# Mutating a nanobody against an Aquimarina DUF4440 protein

Target, a DUF4440 domain-containing protein from Aquimarina: MNAVDTIKELDHNWVQNYFNTDQKAFASYLHDDFTYTSNDYVFQKKEYLKHVALGKISVSAFDEEDIEITDFGYTALCKARVKNNTSKSDSQHKEFTLVWHFSGDEWKAIALYDNE

Starting nanobody binder (both chains are numbered sequentially): EVQLQASGGGFVQPGGSLRLSCAASGATFNLFVMGWFRQAPGKEREFVSAILNLFDETHYYADSVKGRFTISRDNSKNTVYLQMNSLRAEDTATYYCAWLDLSPHAPPKLYWGQGTQVTVSS

Computed backbone of the complex, before any changes:
């Protein structure tokens, strides 16, 4: 099984569910114990989904060449580095790390680290 | 600042056994992945085995080593072992251990240990 190609597809579909406002499908990719970590706070799955639905946390699409995937067998890191498009002064990078885990049946996202 | 020290490599004849150790100092949380990877000359690094402590402890193996290799850990020493039995020439490689810290308070950091050479030859 080629985890790199699989994770790219999972990430793409997960992001598409967000933009299509399919909250149920979006949430189905997340493990029950999923955690979201920002610099200032950690949310469990329910609170993360609430903040996403309220528009307080956004989900970014990124191009394939901006993604670095580390294959750990049944765990994979999908790291992306994106430009902050709201500032004109200095280029600032926002780094996301999404952790995927395969339990033997399916891949689920177990953690998202949203660094500034 | 996790530091990884891998050891236990060496020369062995086909059919023999080796036990690799990877000691991780500086680990602070219960959520982690520790894995073994290998790289033969001219080939890409490939997954061998991993032990995960995410929700429950689970063990994973590449198909090529399943049934021959066993991963285990000693939590009191933060050490992971790879018992390699029924070794074959194709297992010849530099073996690397890696640690992935999944602490909720910081971005995941992937640490790599120094390689340890395993050579299987008659």
């Amino acid at each position: 099984m080629n985890a790199v190609d699989t994770i790219k597809e999972l990430d793409h579909n997960w992001v598409q569910n967000y933009f299509n406002t399919d909250q149920k499908a979006f949430a189905s990719y997340l493990h029950d114990d999923f955690t979201y970590t920002s610099n200032d706070y950690v949310f469990q799955k329910k609170e993360y989904l609430k903040h996403v639905a309220l528009g307080k946390i956004s989900v970014s699409a990124f191009d394939e060449e901006d993604i670095e995937i580390t294959d750990f067998g049944y765990t994979a890191l999908c790291k992306a580095r994106v430009k902050n498009n709201t500032s004109k002064s200095d280029s600032q990078h926002k780094e996301f790390t999404l952790v995927w885990h395969f339990s033997g049946d399916e891949w689920k996202a177990i953690a998202l680290y949203d660094n500034e | 600042e996790v530091q990884l020290q891998a050891s236990g490599g060496g020369f062995v004849q086909p059919g023999g056994s080796l036990r690799l150790s990877c000691a991780a100092s500086g680990a602070t949380f219960n959520l982690f992945v520790m894995g073994w990877f290998r790289q033969a000359p001219g080939k890409e690094r490939e997954f061998v085995s991993a032990i995960l402590n995410l929700f429950d402890e689970t063990h994973y193996y590449a198909d090529s080593v399943k049934g021959r290799f066993t991963i285990s850990r000693d939590n009191s020493k933060n050490t992971v072992y790879l018992q390699m039995n029924s070794l074959r020439a194709e297992d010849t490689a530099t073996y690397y251990c890696a640690w992935l810290d999944l602490s909720p308070h910081a971005p995941p950091k992937l640490y790599w240990g120094q390689g340890t050479q395993v050579t299987v030859s008659s």

All structures and binding effects described here are computed, not measured.

## Candidate 1

In the binder's CDR3, L100 rests against target F72 and L77, while L102 touches target V99 and hydrogen-bonds through its backbone to Y113. Does L to N at position 100, with L to Y at position 102, help or hurt?

Prediction: Hurts badly, and the starting design remains the incumbent. No reliable binding pose emerges. Polar asparagine may suit the hydrophobic patch poorly, though either mutation could be responsible.

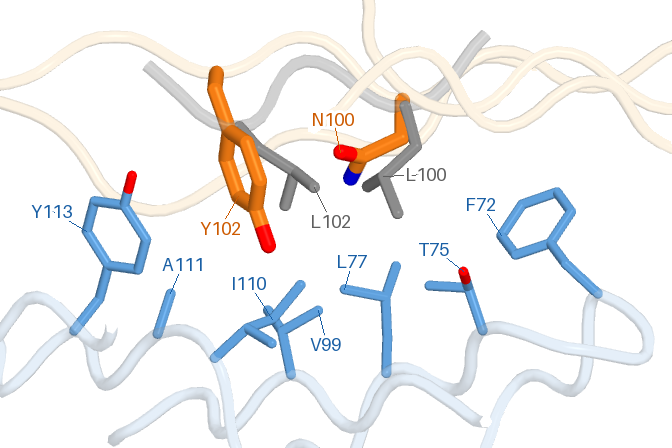
L to N at position 100 and L to Y at position 102 (old side chains gray, new orange), with target residues including F72, L77, V99 and Y113 in blue. Only one of the repeated predictions is pictured each time, with dashes for its possible hydrogen bonds; some don't hold up in repeat predictions, and the text doesn't count them.

## Candidate 2

Binder V33, in CDR1, contacts target F72, and P108, in CDR3, contacts target T97 and Y113. After V to T at position 33 and P to W at position 108, does the binder bind more or less avidly?

Prediction: Far less avidly, it seems. The binder cannot be placed with confidence. Tryptophan may crowd the proline's site, or threonine's hydroxyl may sit poorly beside F72.

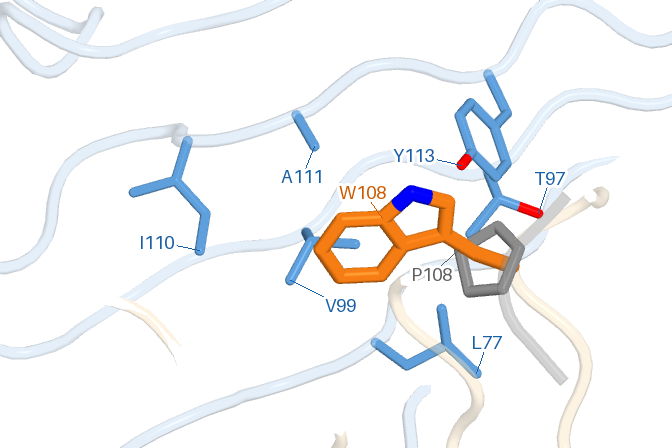
P to W at position 108, near target L77, T97, V99 and Y113.

## Candidate 3

Binder P107, in CDR3, leans on target N115. So if I introduce P to K at position 107, does binding go down?

Prediction: No, it goes up, making this the new incumbent. Lysine hydrogen-bonds to the backbone of target E95 and N115 and lies along N115 and E116, although binder P104 leaves target V42. A long, positive side chain plausibly suits this acidic region.

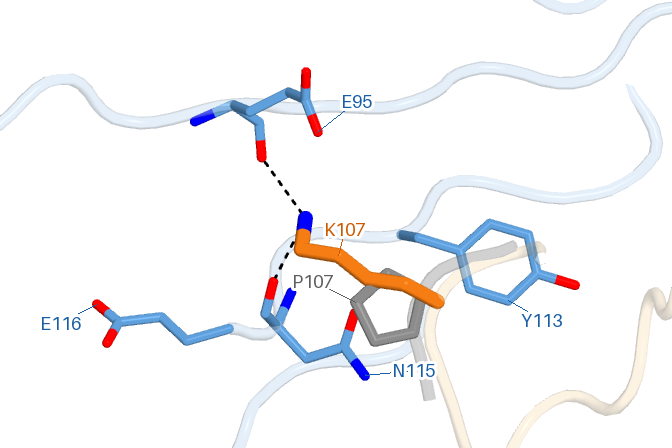
P to K at position 107, near target E95, N115 and E116.

## Candidate 4

Binder L52, in CDR2, grazes target T75 and H101, and H105, in CDR3, grazes target T37, V42 and N115. Is the variant with L to F at position 52 and H to G at position 105 an upgrade or a downgrade?

Prediction: Neither; a sideways move, and the incumbent stays. Phenylalanine meets target F72, Y74, T75 and H101, while glycine skims T37 and V42. Losses elsewhere, including binder L102's hydrogen bond to target Y113, may offset the added packing.

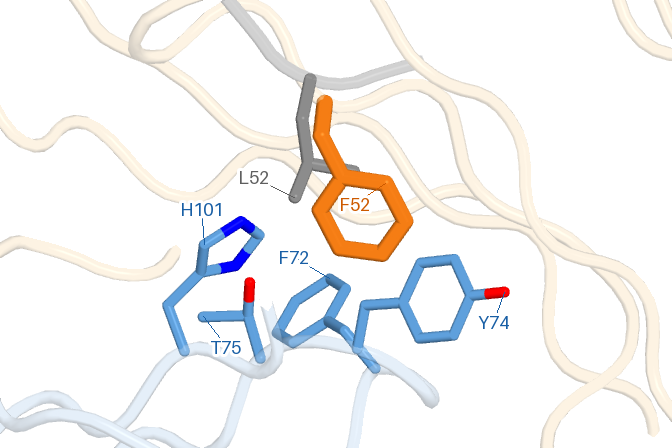
L to F at position 52, near target F72, Y74, T75 and H101.

## Candidate 5

Binder H105 sits loosely by target T37, V42 and N115, while K107 engages target E95, N115 and E116. Does H to K at position 105, with K to P at position 107, help or hurt?

Prediction: Hurts. K105 only brushes target T37, and P107 keeps just N115. Undoing the earlier gain at 107 probably contributes.

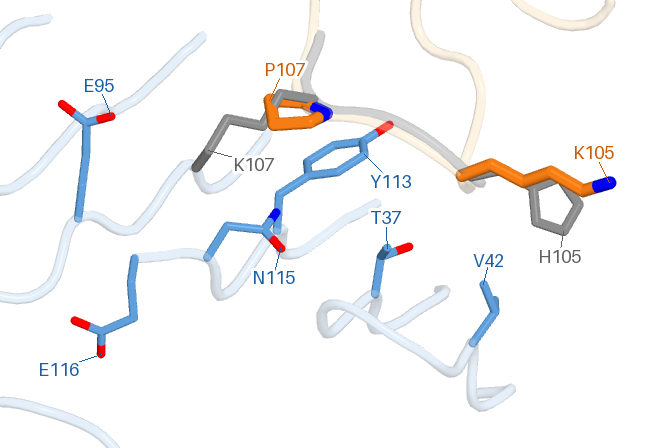
H to K at position 105 and K to P at position 107, with target T37, V42, E95 and N115.

## Candidate 6

In CDR2, binder L52 lightly touches target T75 and H101, and D56 has no lasting contact. After L to F at position 52 and D to E at position 56, does the binder bind more or less avidly?

Prediction: More avidly, it seems, and both mutations join the incumbent. F52 settles against target H101 and I110, which binder L54 relinquishes, and binder Y60 gains a hydrogen bond to H101. E56 makes no stable contact, so the ring is the likelier contributor, but neither mutation is tested alone.

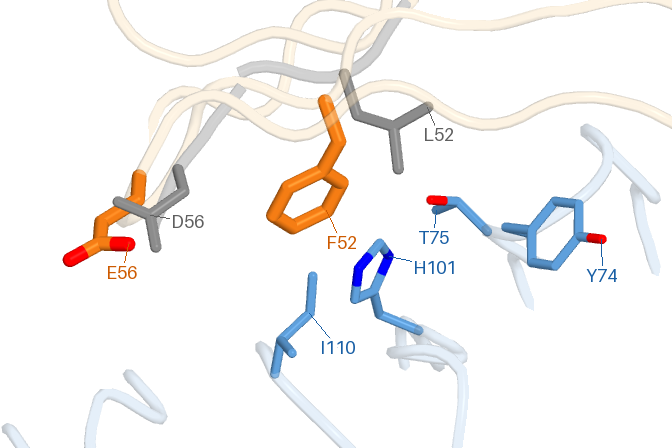
L to F at position 52 and D to E at position 56, with target Y74, T75, H101 and I110.

## Candidate 7

Binder F52 contacts target H101 and I110. Binder K107 now forms a salt bridge with target E95, besides engaging N115 and E116. So if I introduce F to L at position 52 and K to R at position 107, does binding go down?

Prediction: Yes, it drops steeply. Leucine keeps target H101 but not I110, and binder Y60 loses its hydrogen bond to H101. Arginine retains the salt bridge but leaves E116. Poorer packing at either site could contribute.

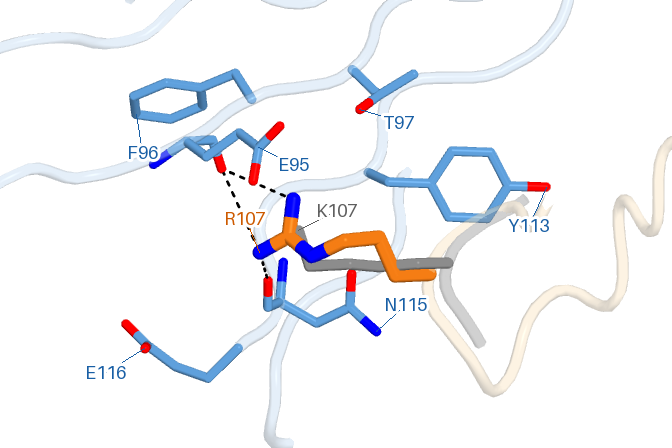
K to R at position 107, near target E95, N115 and E116.

## Candidate 8

Binder K107 pairs with target E95 and runs along N115 and E116. For binding, is the variant with only K to P at position 107 an upgrade or a downgrade?

Prediction: Neither; a sideways move, so the incumbent keeps lysine. Proline touches only target N115, while binder P104 regains target V42. Lysine's earlier advantage apparently depends on the surrounding sequence.

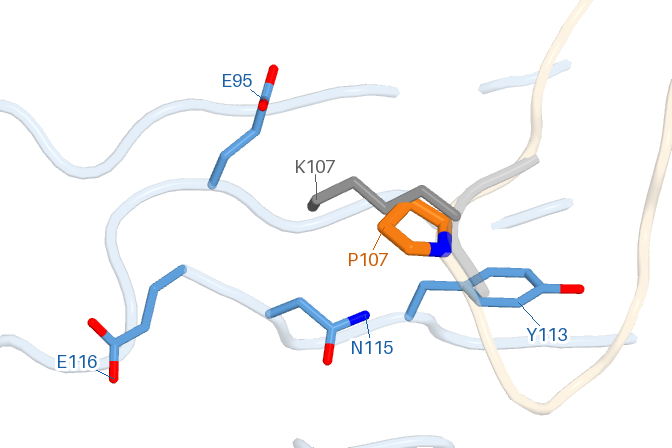
K to P at position 107, near target E95, N115 and E116.

## Candidate 9

Binder F55, in CDR2, lies against target H31, D33 and I110, and K107 engages target E95, N115 and E116. Does F to S at position 55, with K to P at position 107, help or hurt?

Prediction: Hurts. Serine hydrogen-bonds to target D33, proline touches Y113, and binder F52 slips off target I110. Since the proline alone changes little, the likely cause is serine, whose hydrogen bonding seems a poor replacement for the ring's packing.

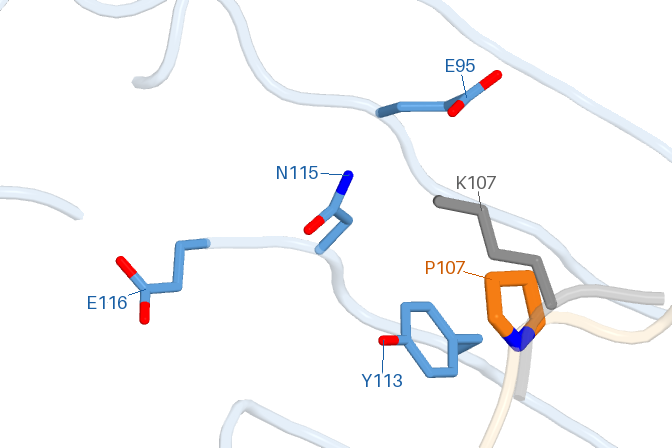
K to P at position 107, with target E95, Y113, N115 and E116.

## Candidate 10

Binder N53, in CDR2, has no persistent contact, and A106, in CDR3, skims target Y113 and N115. After N to T at position 53 and A to Q at position 106, does the binder bind more or less avidly?

Prediction: More avidly, it seems, and the incumbent takes both mutations. T53 still has no stable partner, and Q106 skims the same residues. The contacts do not explain the gain.

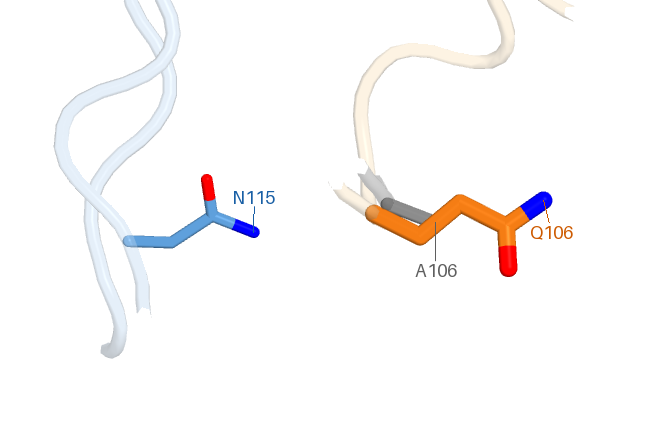
A to Q at position 106, near target N115.

## Candidate 11

Binder G35, in CDR1, grazes target F72, and P108 nestles against target L77, T97 and Y113. So if I introduce G to T at position 35 and P to D at position 108, does binding go down?

Prediction: Yes, it drops sharply. Threonine presses on F72, but aspartate finds no stable contact, and binder S103 and P104 lose their backbone hydrogen bonds to target Y113 and T37. A charge in proline's place may dislodge CDR3, though threonine could share the blame.

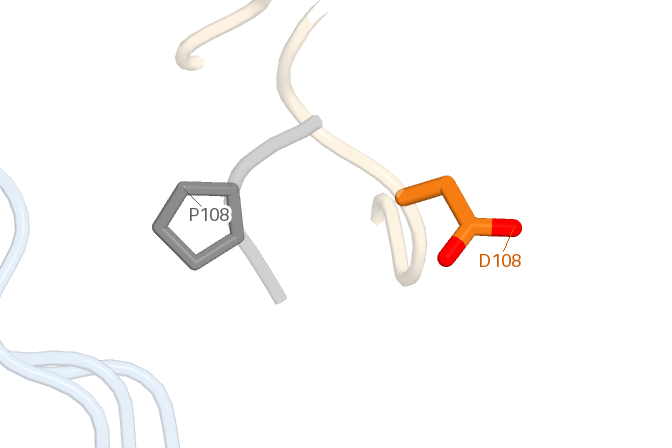
P to D at position 108, with the old binder overlaid on the new pose and no target residue near enough to draw.

## Candidate 12

Binder F52 contacts target H101 and I110. Binder P104, in CDR3, touches target V42 and hydrogen-bonds through its backbone to T37. Is the variant with F to Y at position 52 and P to I at position 104 an upgrade or a downgrade?

Prediction: A large downgrade. Tyrosine hydrogen-bonds to the backbone of target F72, Y74 and T75 and touches H101, but leaves I110. Isoleucine keeps the T37 bond, yet both it and binder H105 lose V42. The new hydrogen bonds may not repay the lost packing.

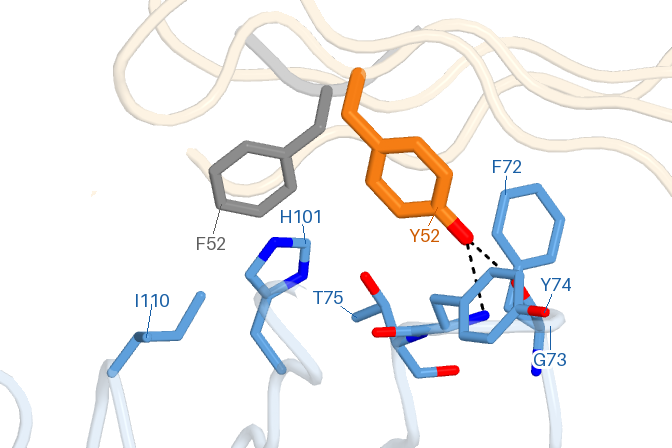
F to Y at position 52, with target F72, Y74, T75, H101 and I110.

## Candidate 13

Binder P108 sits against target L77, T97 and Y113. Does P to L at position 108 help or hurt?

Prediction: Hurts. Leucine keeps those partners and adds target V99, but binder K107 loses its hydrogen bond to target N115. With the tryptophan and aspartate candidates also faring poorly, proline's compact, rigid ring may be what holds the loop in shape.

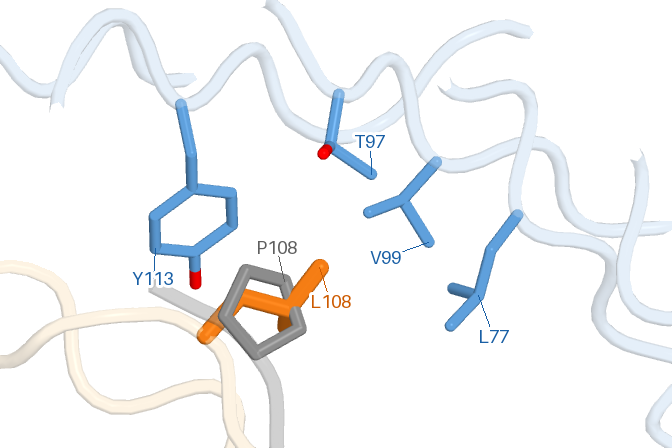
P to L at position 108, near target L77, T97, V99 and Y113.

## Candidate 14

Binder L31, in CDR1, makes no regular contact with the target. After L to N at position 31, does the binder bind more or less avidly?

Prediction: Apparently neither; binding looks unchanged, and the incumbent stands. Binder K107 loses touch with target E116, but asparagine itself stays outside the interface, which probably explains the tolerance.

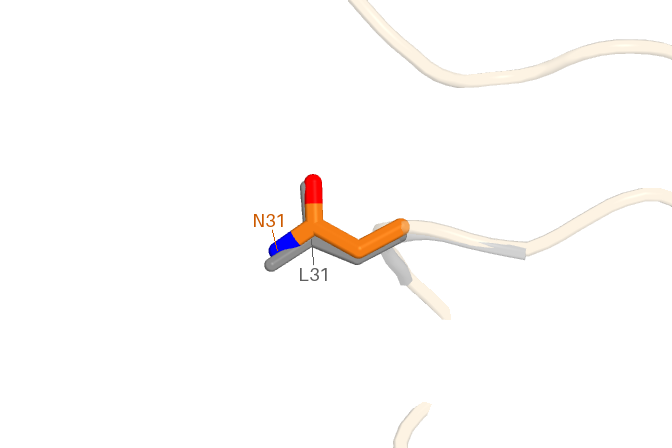
L to N at position 31, with no target residue near enough to draw.

## Candidate 15

Binder L54, in CDR2, brushes target I110, and H105 now rests on target V42. So if I introduce L to V at position 54 and H to G at position 105, does binding go down?

Prediction: No, it holds steady, and the incumbent is retained. Valine has no lasting contact, while glycine's backbone hydrogen-bonds to target T37. Binder S103, P104 and K107 each lose hydrogen bonding, suggesting that the loop can rearrange at little cost.

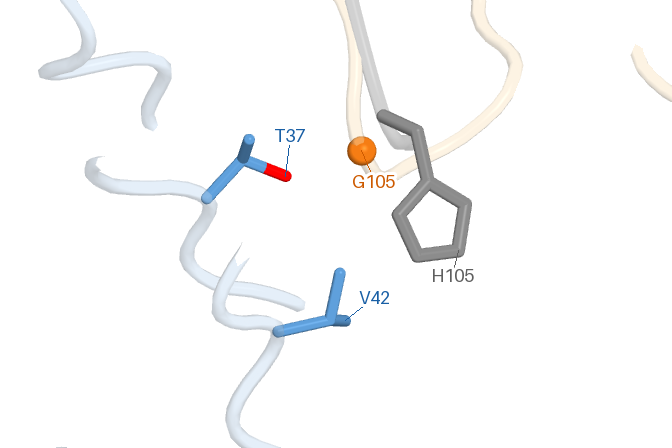
H to G at position 105, near target T37 and V42.

## Candidate 16

Binder L54 only just reaches target I110. Is the variant with L to V at position 54 alone an upgrade or a downgrade?

Prediction: Neither; a sideways move that is not carried forward. The shorter valine falls out of contact. With binder F52 and F55 covering I110, leucine probably has little to add.

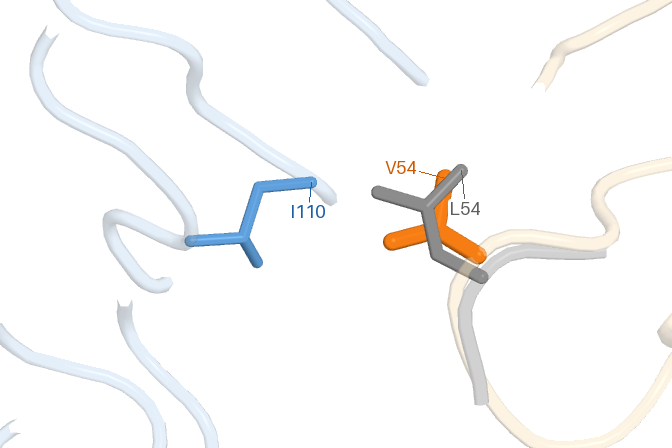
L to V at position 54, near target I110.

## Candidate 17

Binder L54 skims target I110, while L100 lies against target F72 and L77. Does L to H at position 54, with L to K at position 100, help or hurt?

Prediction: Hurts severely. The modelled complex has no dependable pose. Position 54 tolerates valine, so suspicion falls mainly on placing lysine's charge against a hydrophobic patch, though histidine is not cleared.

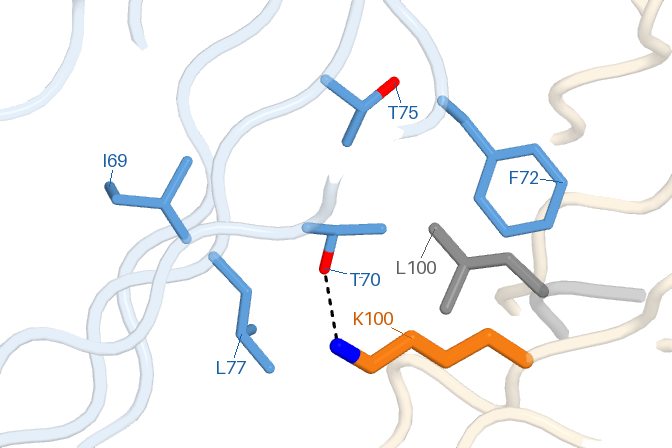
L to K at position 100, near target F72, T75 and L77.

## Candidate 18

Binder F52 contacts target H101 and I110, and F55 contacts target H31, D33 and I110. After F to Y at position 52 and F to L at position 55, does the binder bind more or less avidly?

Prediction: Much less avidly, it seems. Tyrosine keeps its predecessor's partners, but leucine loses I110. Hydrogen bonds from binder Y60, S103 and P104 to target F102, Y113 and T37 also disappear. Either mutation may unsettle the wider interface.

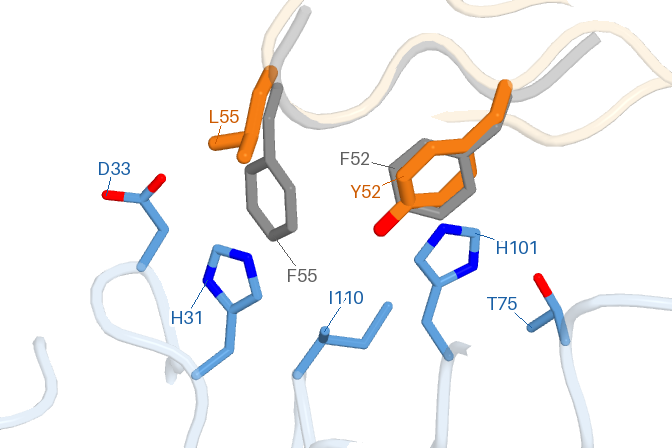
F to Y at position 52 and F to L at position 55, with target H31, D33, H101 and I110.

## Candidate 19

Binder L100 fits against target F72 and L77. So if I introduce only L to H at position 100, does binding go down?

Prediction: Yes, it drops steeply, leaving no trustworthy pose. This mutation alone is enough. Together with the asparagine and lysine candidates, it suggests that this site needs a nonpolar side chain.

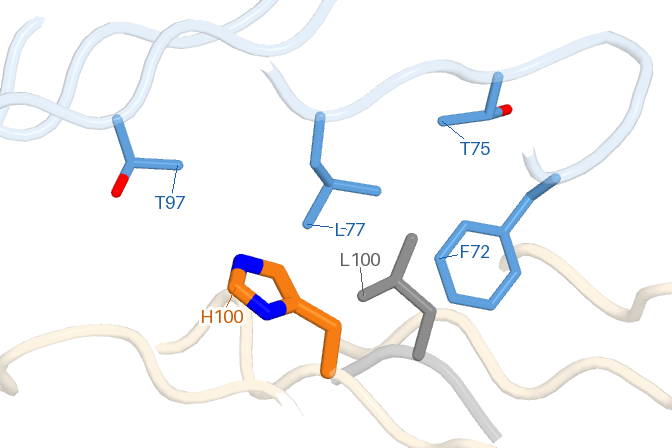
L to H at position 100, near target F72, T75, L77 and T97.

## What this target wants from a binder

The best design overall is candidate 10, predicted to bind far better than the start, with a confidently modelled interface. It carries L to F at position 52, N to T at 53, D to E at 56, A to Q at 106 and P to K at 107.

Final sequence: EVQLQASGGGFVQPGGSLRLSCAASGATFNLFVMGWFRQAPGKEREFVSAIFTLFEETHYYADSVKGRFTISRDNSKNTVYLQMNSLRAEDTATYYCAWLDLSPHQKPKLYWGQGTQVTVSS

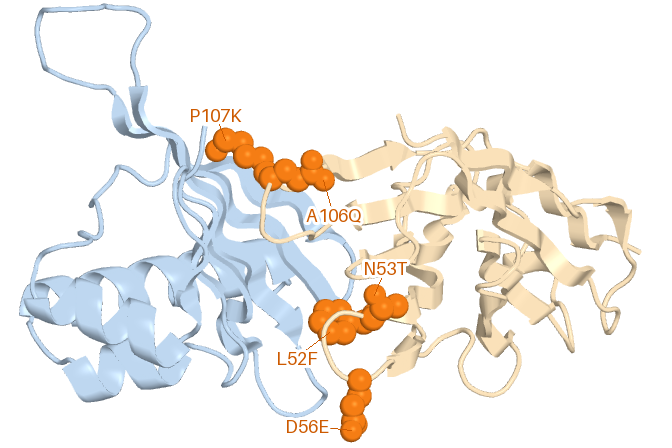
The final complex, with the target pale blue, the binder pale orange and the mutated side chains as orange spheres.

The predictions favor nonpolar cover for target F72, supplied by binder V33, F37, A98, L100 and L110. L100, which also reaches target L77, is the clearest requirement. Nearby, compact P108 is preferred against target L77, T97 and Y113, while binder L102, S103 and P104 offer backbone hydrogen bonds to target Y113 and T37.

They also favor phenylalanine at binder positions 52 and 55, covering target H101, I110, H31 and D33, with binder Y60 hydrogen-bonding to target H101 and F102. Lysine at 107 suits the region around target E95 and E116, though proline does about as well after the mutations at 52 and 56. Binder positions 31, 54 and 105 tolerate some change.

The predictions argue against polar or charged residues at binder position 100, replacing P108, and shrinking F55. Tyrosine at 52 and arginine at 107 also look risky, although each appears only alongside another mutation.